The target is a WGR domain-containing protein from Cyanophyceae.

Target sequence: MGRIAYQFKLWKSAEWRRGERVYWCEVKQDLFGSWVVLRHWRGVKSGKWGMKETVCESYADAETLFEVVAKRREKRNYVRVEG

Starting nanobody, numbered sequentially along the chain: QVQLVESGGGSVQAGGSLRLSCAASGQTLSKFEVGWFRQAPGKEREGVAALNPGFGITYYADSVKGRFTVSLDNAKNTVYLQMNSLKPEDTALYYCAALPSPRYGRTVDEPGLYWGQGTQVTVSA

Co-folded model of the target and the binder:
Amino acid sequence: MGRIAYQFKLWKSAEWRRGERVYWCEVKQDLFGSWVVLRHWRGVKSGKWGMKETVCESYADAETLFEVVAKRREKRNYVRVEG
Amino acid sequence: QVQLVESGGGSVQAGGSLRLSCAASGQTLSKFEVGWFRQAPGKEREGVAALNPGFGITYYADSVKGRFTVSLDNAKNTVYLQMNSLKPEDTALYYCAALPSPRYGRTVDEPGLYWGQGTQVTVSA
Repeated sequence: MGRIAYQFKLWKSAEWRRGERVYWCEVKQDLFGSWVVLRHWRGVKSGKWGMKETVCESYADAETLFEVVAKRREKRNYVRVEG
Repeated sequence: QVQLVESGGGSVQAGGSLRLSCAASGQTLSKFEVGWFRQAPGKEREGVAALNPGFGITYYADSVKGRFTVSLDNAKNTVYLQMNSLKPEDTALYYCAALPSPRYGRTVDEPGLYWGQGTQVTVSA
């Protein structure tokens, strides 16, 4: 199956909410095996949304970014509802 | 469990078009990153195109950008690869793949990619 090694047990995600705002973050490998941090946010009432993909050099870098995202959500009064 | 079945492969002259289909059963593909790999004889399998429906993100290998388009039909639970301006170097066995997503409650004990059986594309000069 080629040389892509998927370490599924390291993949994770979390979801945060503040009122009608939803924020989601995932650490995974893309189909090509690169570690990525996927972020998605939405204001349910406004309908505005955004997303960002960050390609990371390693799992350690992706995990670090995930923790930065998580701490920032907490500082902004989001409540972690999944993950 | 998700089962994937590819179709639409065939022989075509350079410059031609083909549309590959990958029908899924067992689970909805909207919960997966889905896409296409290909493998030419004597080469490593390579990623061609992928779609992450939850994010609306598409990826393409540089060699196919502008020529290939990946899309998902949720009603038919089918992912497509539209291949235009085909070149002899596109000749390969094309595989559909679905990559699980932890966002939708998938756990680390779902260990692999789900693969189809492959469909052959042959592009003659």

All structures and binding effects described here come from computation, and none is an experimental measurement.

The first mutant carries V108K in the nanobody's CDR3. The starting design, which serves as the template, has no reliable pose on the target, so the valine has no known partners. Predicted binding is unchanged. The pose remains uncertain with lysine, and the mutation is dropped.

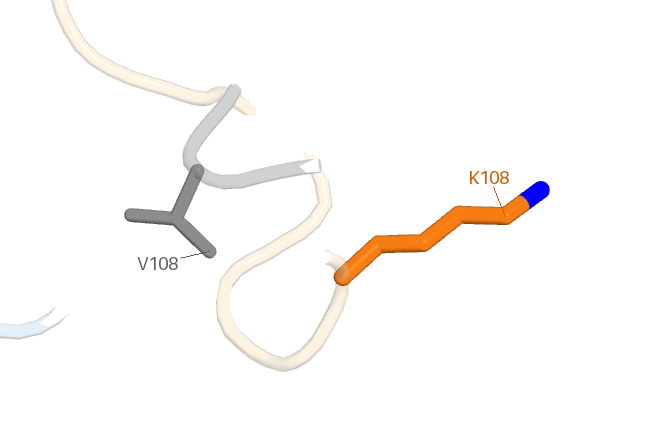
V108K, with the old binder overlaid on the new pose; in the close-ups the old side chain is gray, the new one orange and any nearby target residues blue. Each close-up shows one of several predicted models, with close polar atoms joined by dashes; the text follows the consensus of the predictions, so the two can differ.

G56A adds a methyl group to a CDR2 glycine whose contacts are likewise unknown. This makes no difference to predicted binding, and the nanobody still has no defined position.

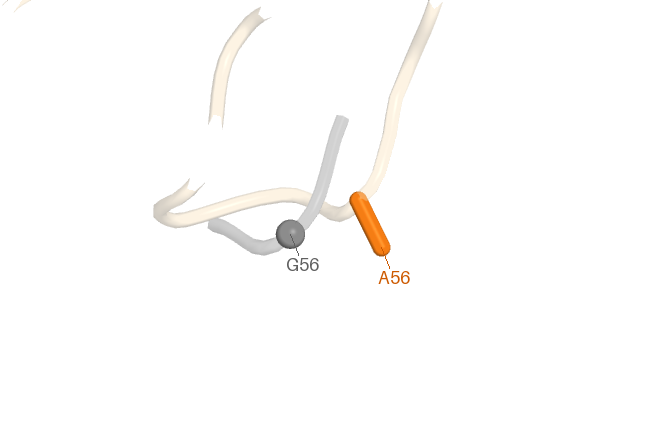
G56A, with no target residue near enough to be drawn.

L99I moves the branch point of a CDR3 side chain in the same unplaced template. Predicted binding stays level, and without a dependable pose the result says little about the site.

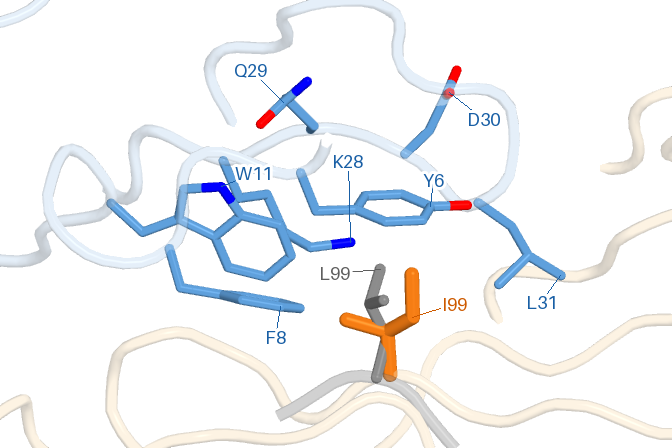
L99I with target residues Y6, F8, W11, D30 and L31.

P111L replaces a CDR3 proline, also without assignable contacts. Predicted binding is improved, and this mutant becomes the template. A pose now emerges in which L111 rests against F8, in a helix of the target. Leucine probably gives the aromatic ring a good nonpolar partner, although removing proline's backbone constraint may also help.

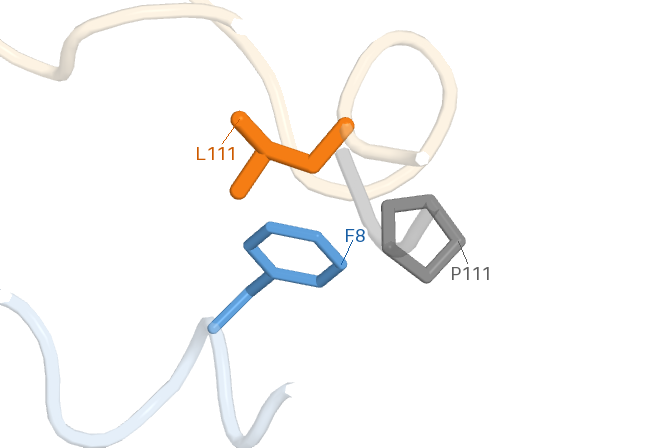
P111L beside target F8.

In CDR2, G54E puts an acidic side chain on a glycine that only grazes target M51. The mutation improves predicted binding and is carried forward. E54 itself holds no lasting contact, but binder I57 now lies against target M51. The benefit may be indirect, with the loss of a flexible glycine settling the loop.

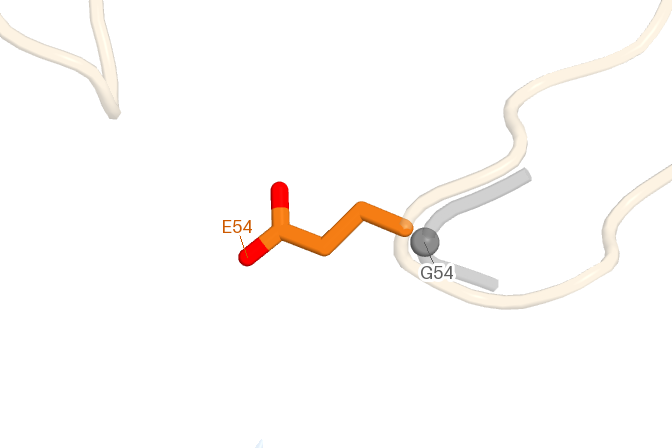
G54E, with no target residue in drawing range.

R103Y exchanges a CDR3 arginine that leans on target W24 for an aromatic residue. Predicted binding is reduced, so arginine stays. The tyrosine retains W24 and forms a hydrogen bond to target H40, while binder Y59 gains a hydrogen bond and packing with target E53 but loses its bond to the backbone of target L31. That trade may be unfavorable, though the contacts give no clear explanation.

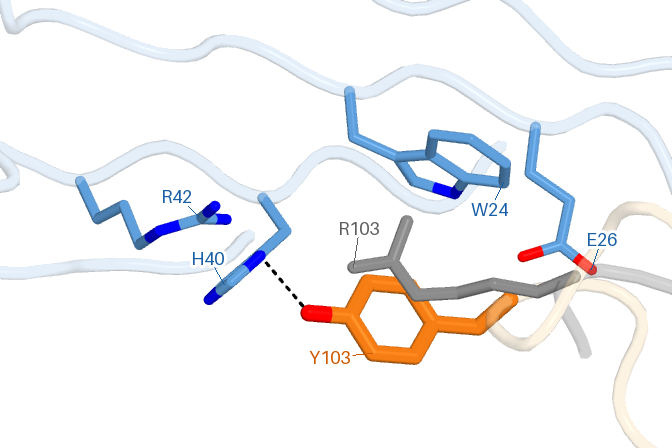
R103Y with target W24, E26, H40 and R42.

The next mutant combines A97V and G112D in CDR3, where the alanine brushes target L31 and the glycine brushes target Y6 and F8. Predicted binding is sharply reduced, and both are discarded. V97 presses more fully on L31, D112 finds no stable partner, and binder Y59 loses its backbone hydrogen bond to L31. Crowding at L31 or an acid near the aromatic patch could be responsible, but the two cannot be separated.

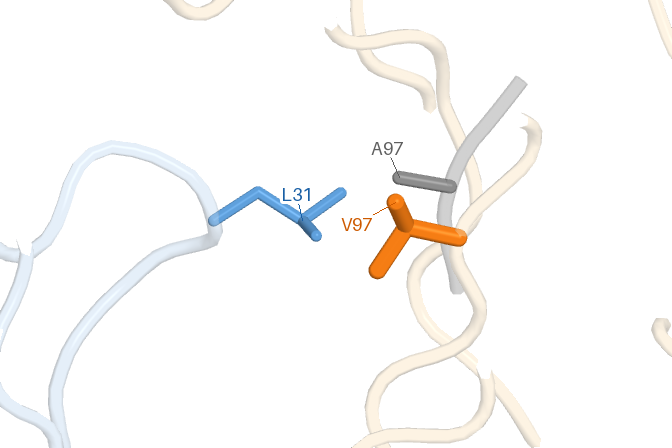
A97V next to target L31.

L99I is now tested in a template where the leucine sits among target Y6, F8, W11, D30 and L31. Predicted binding is essentially unchanged, and leucine is retained. Isoleucine keeps all of these contacts except D30, and binder P102 gains one with target K28. This largely hydrophobic site seems to accept either aliphatic shape.

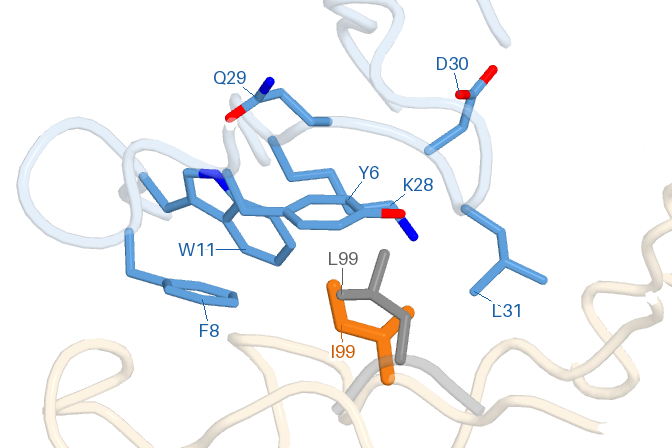
L99I among target Y6, F8, W11, K28, D30 and L31.

E33D in CDR1 is paired with F55I in CDR2. The glutamate forms a salt bridge with target K28, lies against D30 and L31, and hydrogen-bonds to the L31 backbone; the phenylalanine covers target L38, H40 and M51. A large reduction in predicted binding follows, and the template stands. The mutant has no trustworthy pose. Aspartate may be too short to reach its partners and isoleucine too small to replace the ring, and either could suffice.

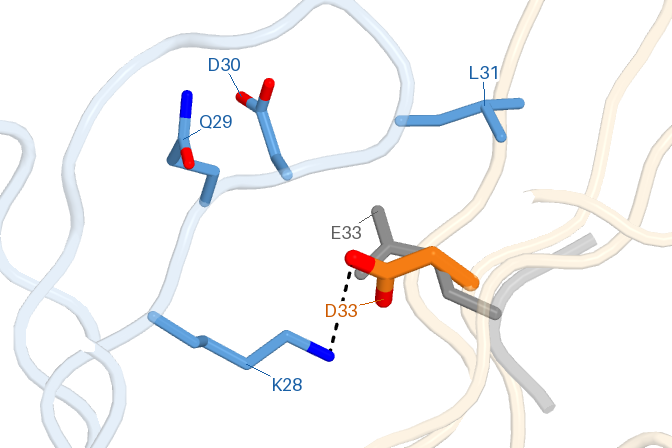
E33D with target K28, Q29, D30 and L31.

I57M alters a CDR2 residue that contacts target M51 and E53, and comes with G112D at the glycine skimming target Y6 and F8. The pair reduces predicted binding and is not kept. M57 touches only E53, D112 just reaches F8, and binder Y59 loses both its packing with target D30 and its bond to the L31 backbone. Both mutants containing G112D fare poorly, which casts suspicion on the aspartate without isolating it.

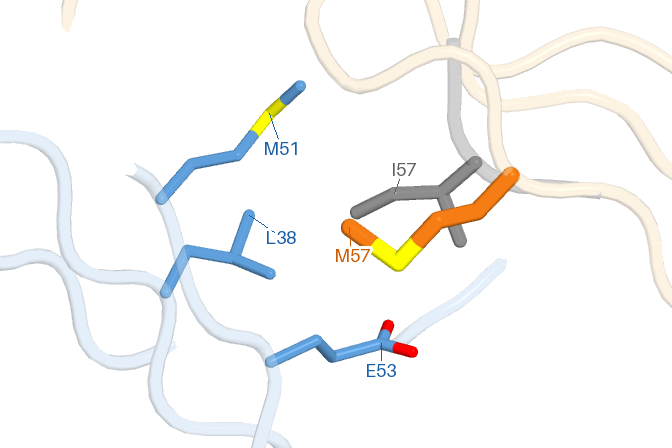
I57M with target L38, M51 and E53.

R103Y, at the arginine beside target W24, is next combined with L113V, which shortens a CDR3 leucine touching target Y6 and L31. Predicted binding holds steady, as does the template. Y103 lies against W24 and H40, V113 keeps only Y6, and binder Y59 again loses its hold on target D30 and L31. Losing the Y59 hydrogen bond is therefore not always costly, and the contacts do not explain why this pair fares better than R103Y alone.

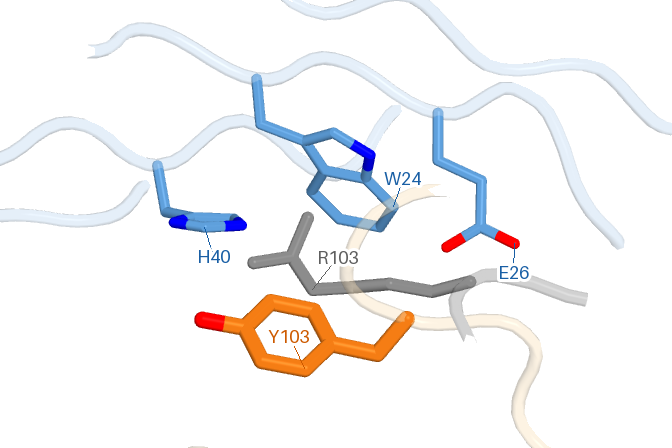
R103Y with target W24, E26 and H40.

P102L and G112K change two CDR3 residues: a proline resting on target W11 and the glycine at the edge of target Y6 and F8. Predicted binding is greatly improved, and both mutations enter the template. L102 spans target W11, K12 and S13, and its backbone hydrogen-bonds to target E26, whereas K112 only grazes F8. Binder S101 gains target K28 and binder L111 gains target W11, while binder F37, F55 and I57 give up target F32, H40 and M51, respectively. Leucine reaches further than proline and has a free backbone NH, which plausibly helps seat the loop.

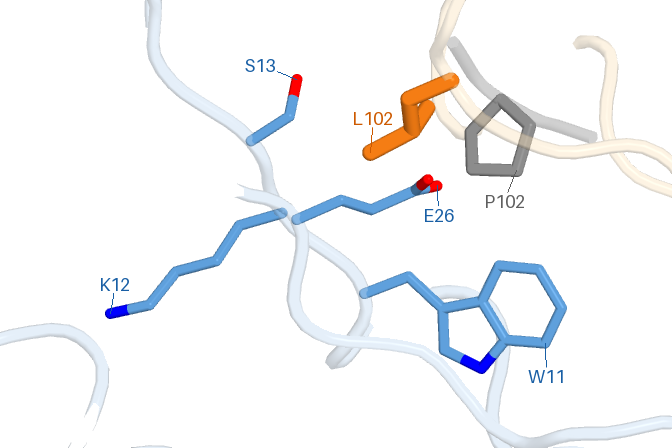
P102L with target W11, K12, S13 and E26.

L102P restores proline while keeping K112, removing the leucine that engages target W11, K12, S13 and E26. The reversion reduces predicted binding, so leucine remains. Proline touches W11, K12 and K28 but loses S13 and the backbone hydrogen bond. Binder S101 and R103 form new hydrogen bonds to target E26 and H40, respectively, evidently without compensating. This establishes a contribution from L102 in the model, leaving that of K112 unresolved.

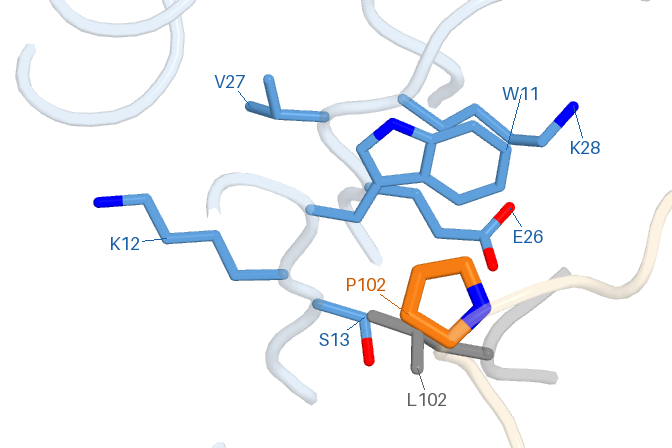
L102P with target W11, K12, S13, E26 and K28.

V34A trims a CDR1 valine in slight contact with target L31, while L99Y enlarges the leucine surrounded by target Y6, F8, W11, D30 and L31. Predicted binding is strongly reduced, and neither is adopted. A34 still brushes L31. Y99 keeps W11 and L31 and hydrogen-bonds to the backbone of target Q29, but loses Y6, F8 and D30. Binder E33 also loses D30 and L31 and approaches the like-charged target E26. Tyrosine may be too bulky for a site that accepts leucine and isoleucine, although V34A could share the blame.

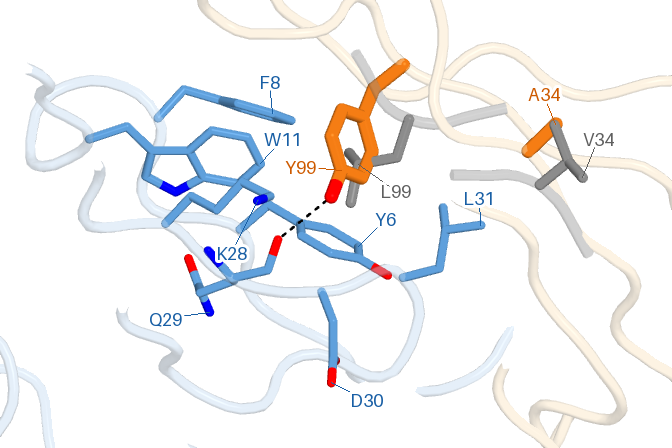
L99Y and V34A, with target Y6, F8, W11, Q29, D30 and L31.

D109E lengthens a CDR3 aspartate that has no persistent target contact, and is accompanied by L113V at the leucine now touching only target Y6. No appreciable change in predicted binding results, and the template is kept. E109 remains unengaged, and V113 preserves the Y6 contact.

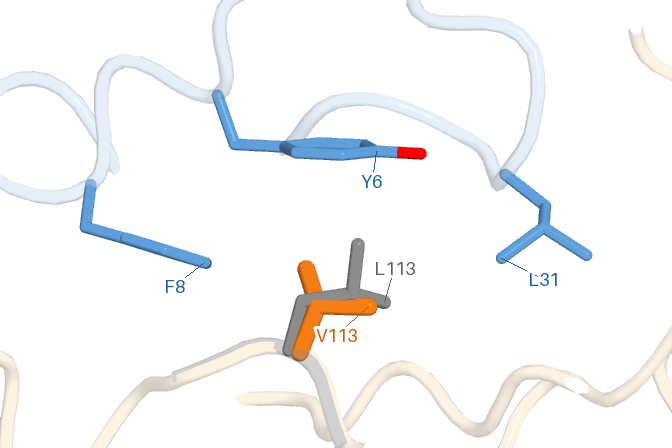
L113V with target Y6, F8 and L31.

D109E is then made alone, at the same unpartnered aspartate. Predicted binding is again unchanged. Glutamate finds no partner either, so the length of this acid appears unimportant.

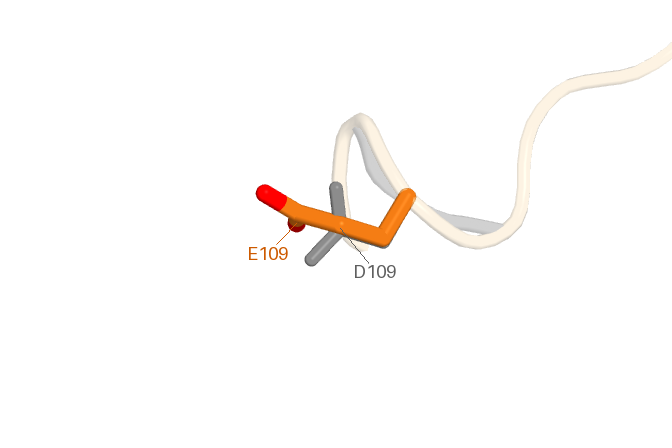
D109E, with no target residue close enough to show.

E54L makes the CDR2 glutamate, here just within reach of target M51, nonpolar, and is joined by L113V beside target Y6. Together they leave predicted binding where it was, and neither is retained. L54 scarcely meets M51, and V113 keeps Y6. The earlier gain from G54E thus seems more likely to come from replacing glycine than from adding charge.

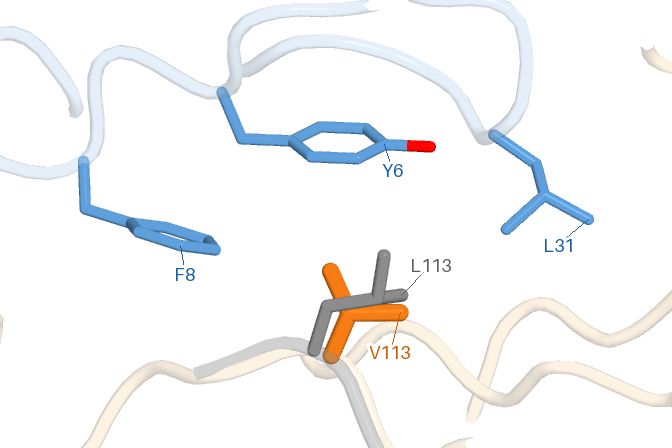
L113V, made together with E54L, shown with target Y6, F8 and L31.

L113V on its own shortens the leucine lying against target Y6. Predicted binding is about the same, and leucine stays. Valine maintains the contact, although binder F55 loses target W24, suggesting that the smaller hydrophobic side chain is sufficient here.

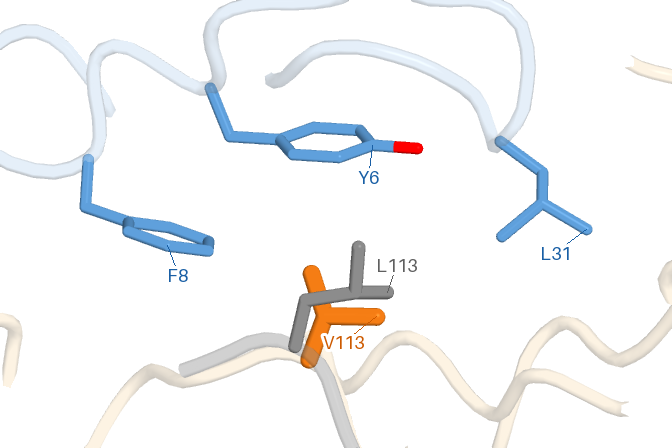
L113V as a single mutation, with target Y6, F8 and L31.

The best design overall carries G54E, P102L, P111L and G112K. Its predicted binding is greatly improved over the start, and its interface is modelled with confidence.

Final sequence: QVQLVESGGGSVQAGGSLRLSCAASGQTLSKFEVGWFRQAPGKEREGVAALNPEFGITYYADSVKGRFTVSLDNAKNTVYLQMNSLKPEDTALYYCAALPSLRYGRTVDELKLYWGQGTQVTVSA

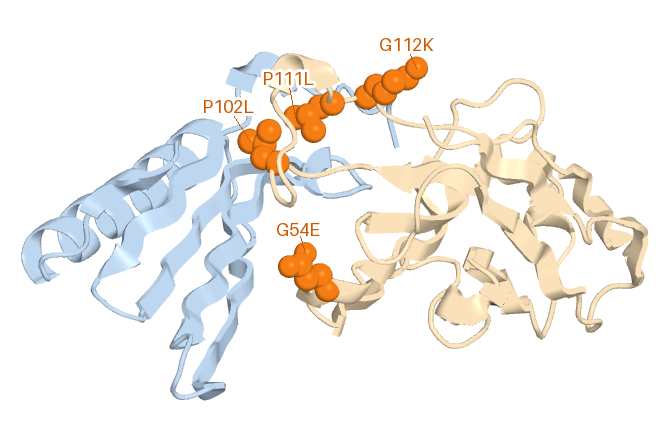
The final complex, with the target pale blue, the binder pale orange and the side chains that differ from the start as orange spheres.

The predictions favor a binder that covers the target's aromatic Y6, F8 and W11 with aliphatic CDR3 side chains: leucine or isoleucine at 99, leucine at 111, and leucine or valine at 113. At 102 they favor leucine, which extends from target W11 to S13 and offers a backbone hydrogen bond to target E26. Around target L31, the preferred design keeps binder F37, A50 and Y59, together with a glutamate at 33 long enough to pair with target K28. It also keeps the aromatic binder F55 over target W24, L38 and M51, and binder R103 against W24. Position 54 appears to need something other than glycine, while 109 accepts either acid.

The predictions disfavor proline at binder positions 102 and 111, and R103Y on its own. Tyrosine at 99, aspartate at 112, valine at 97 and the smaller residues of E33D and F55I also warrant caution, though each was tested only alongside another mutation.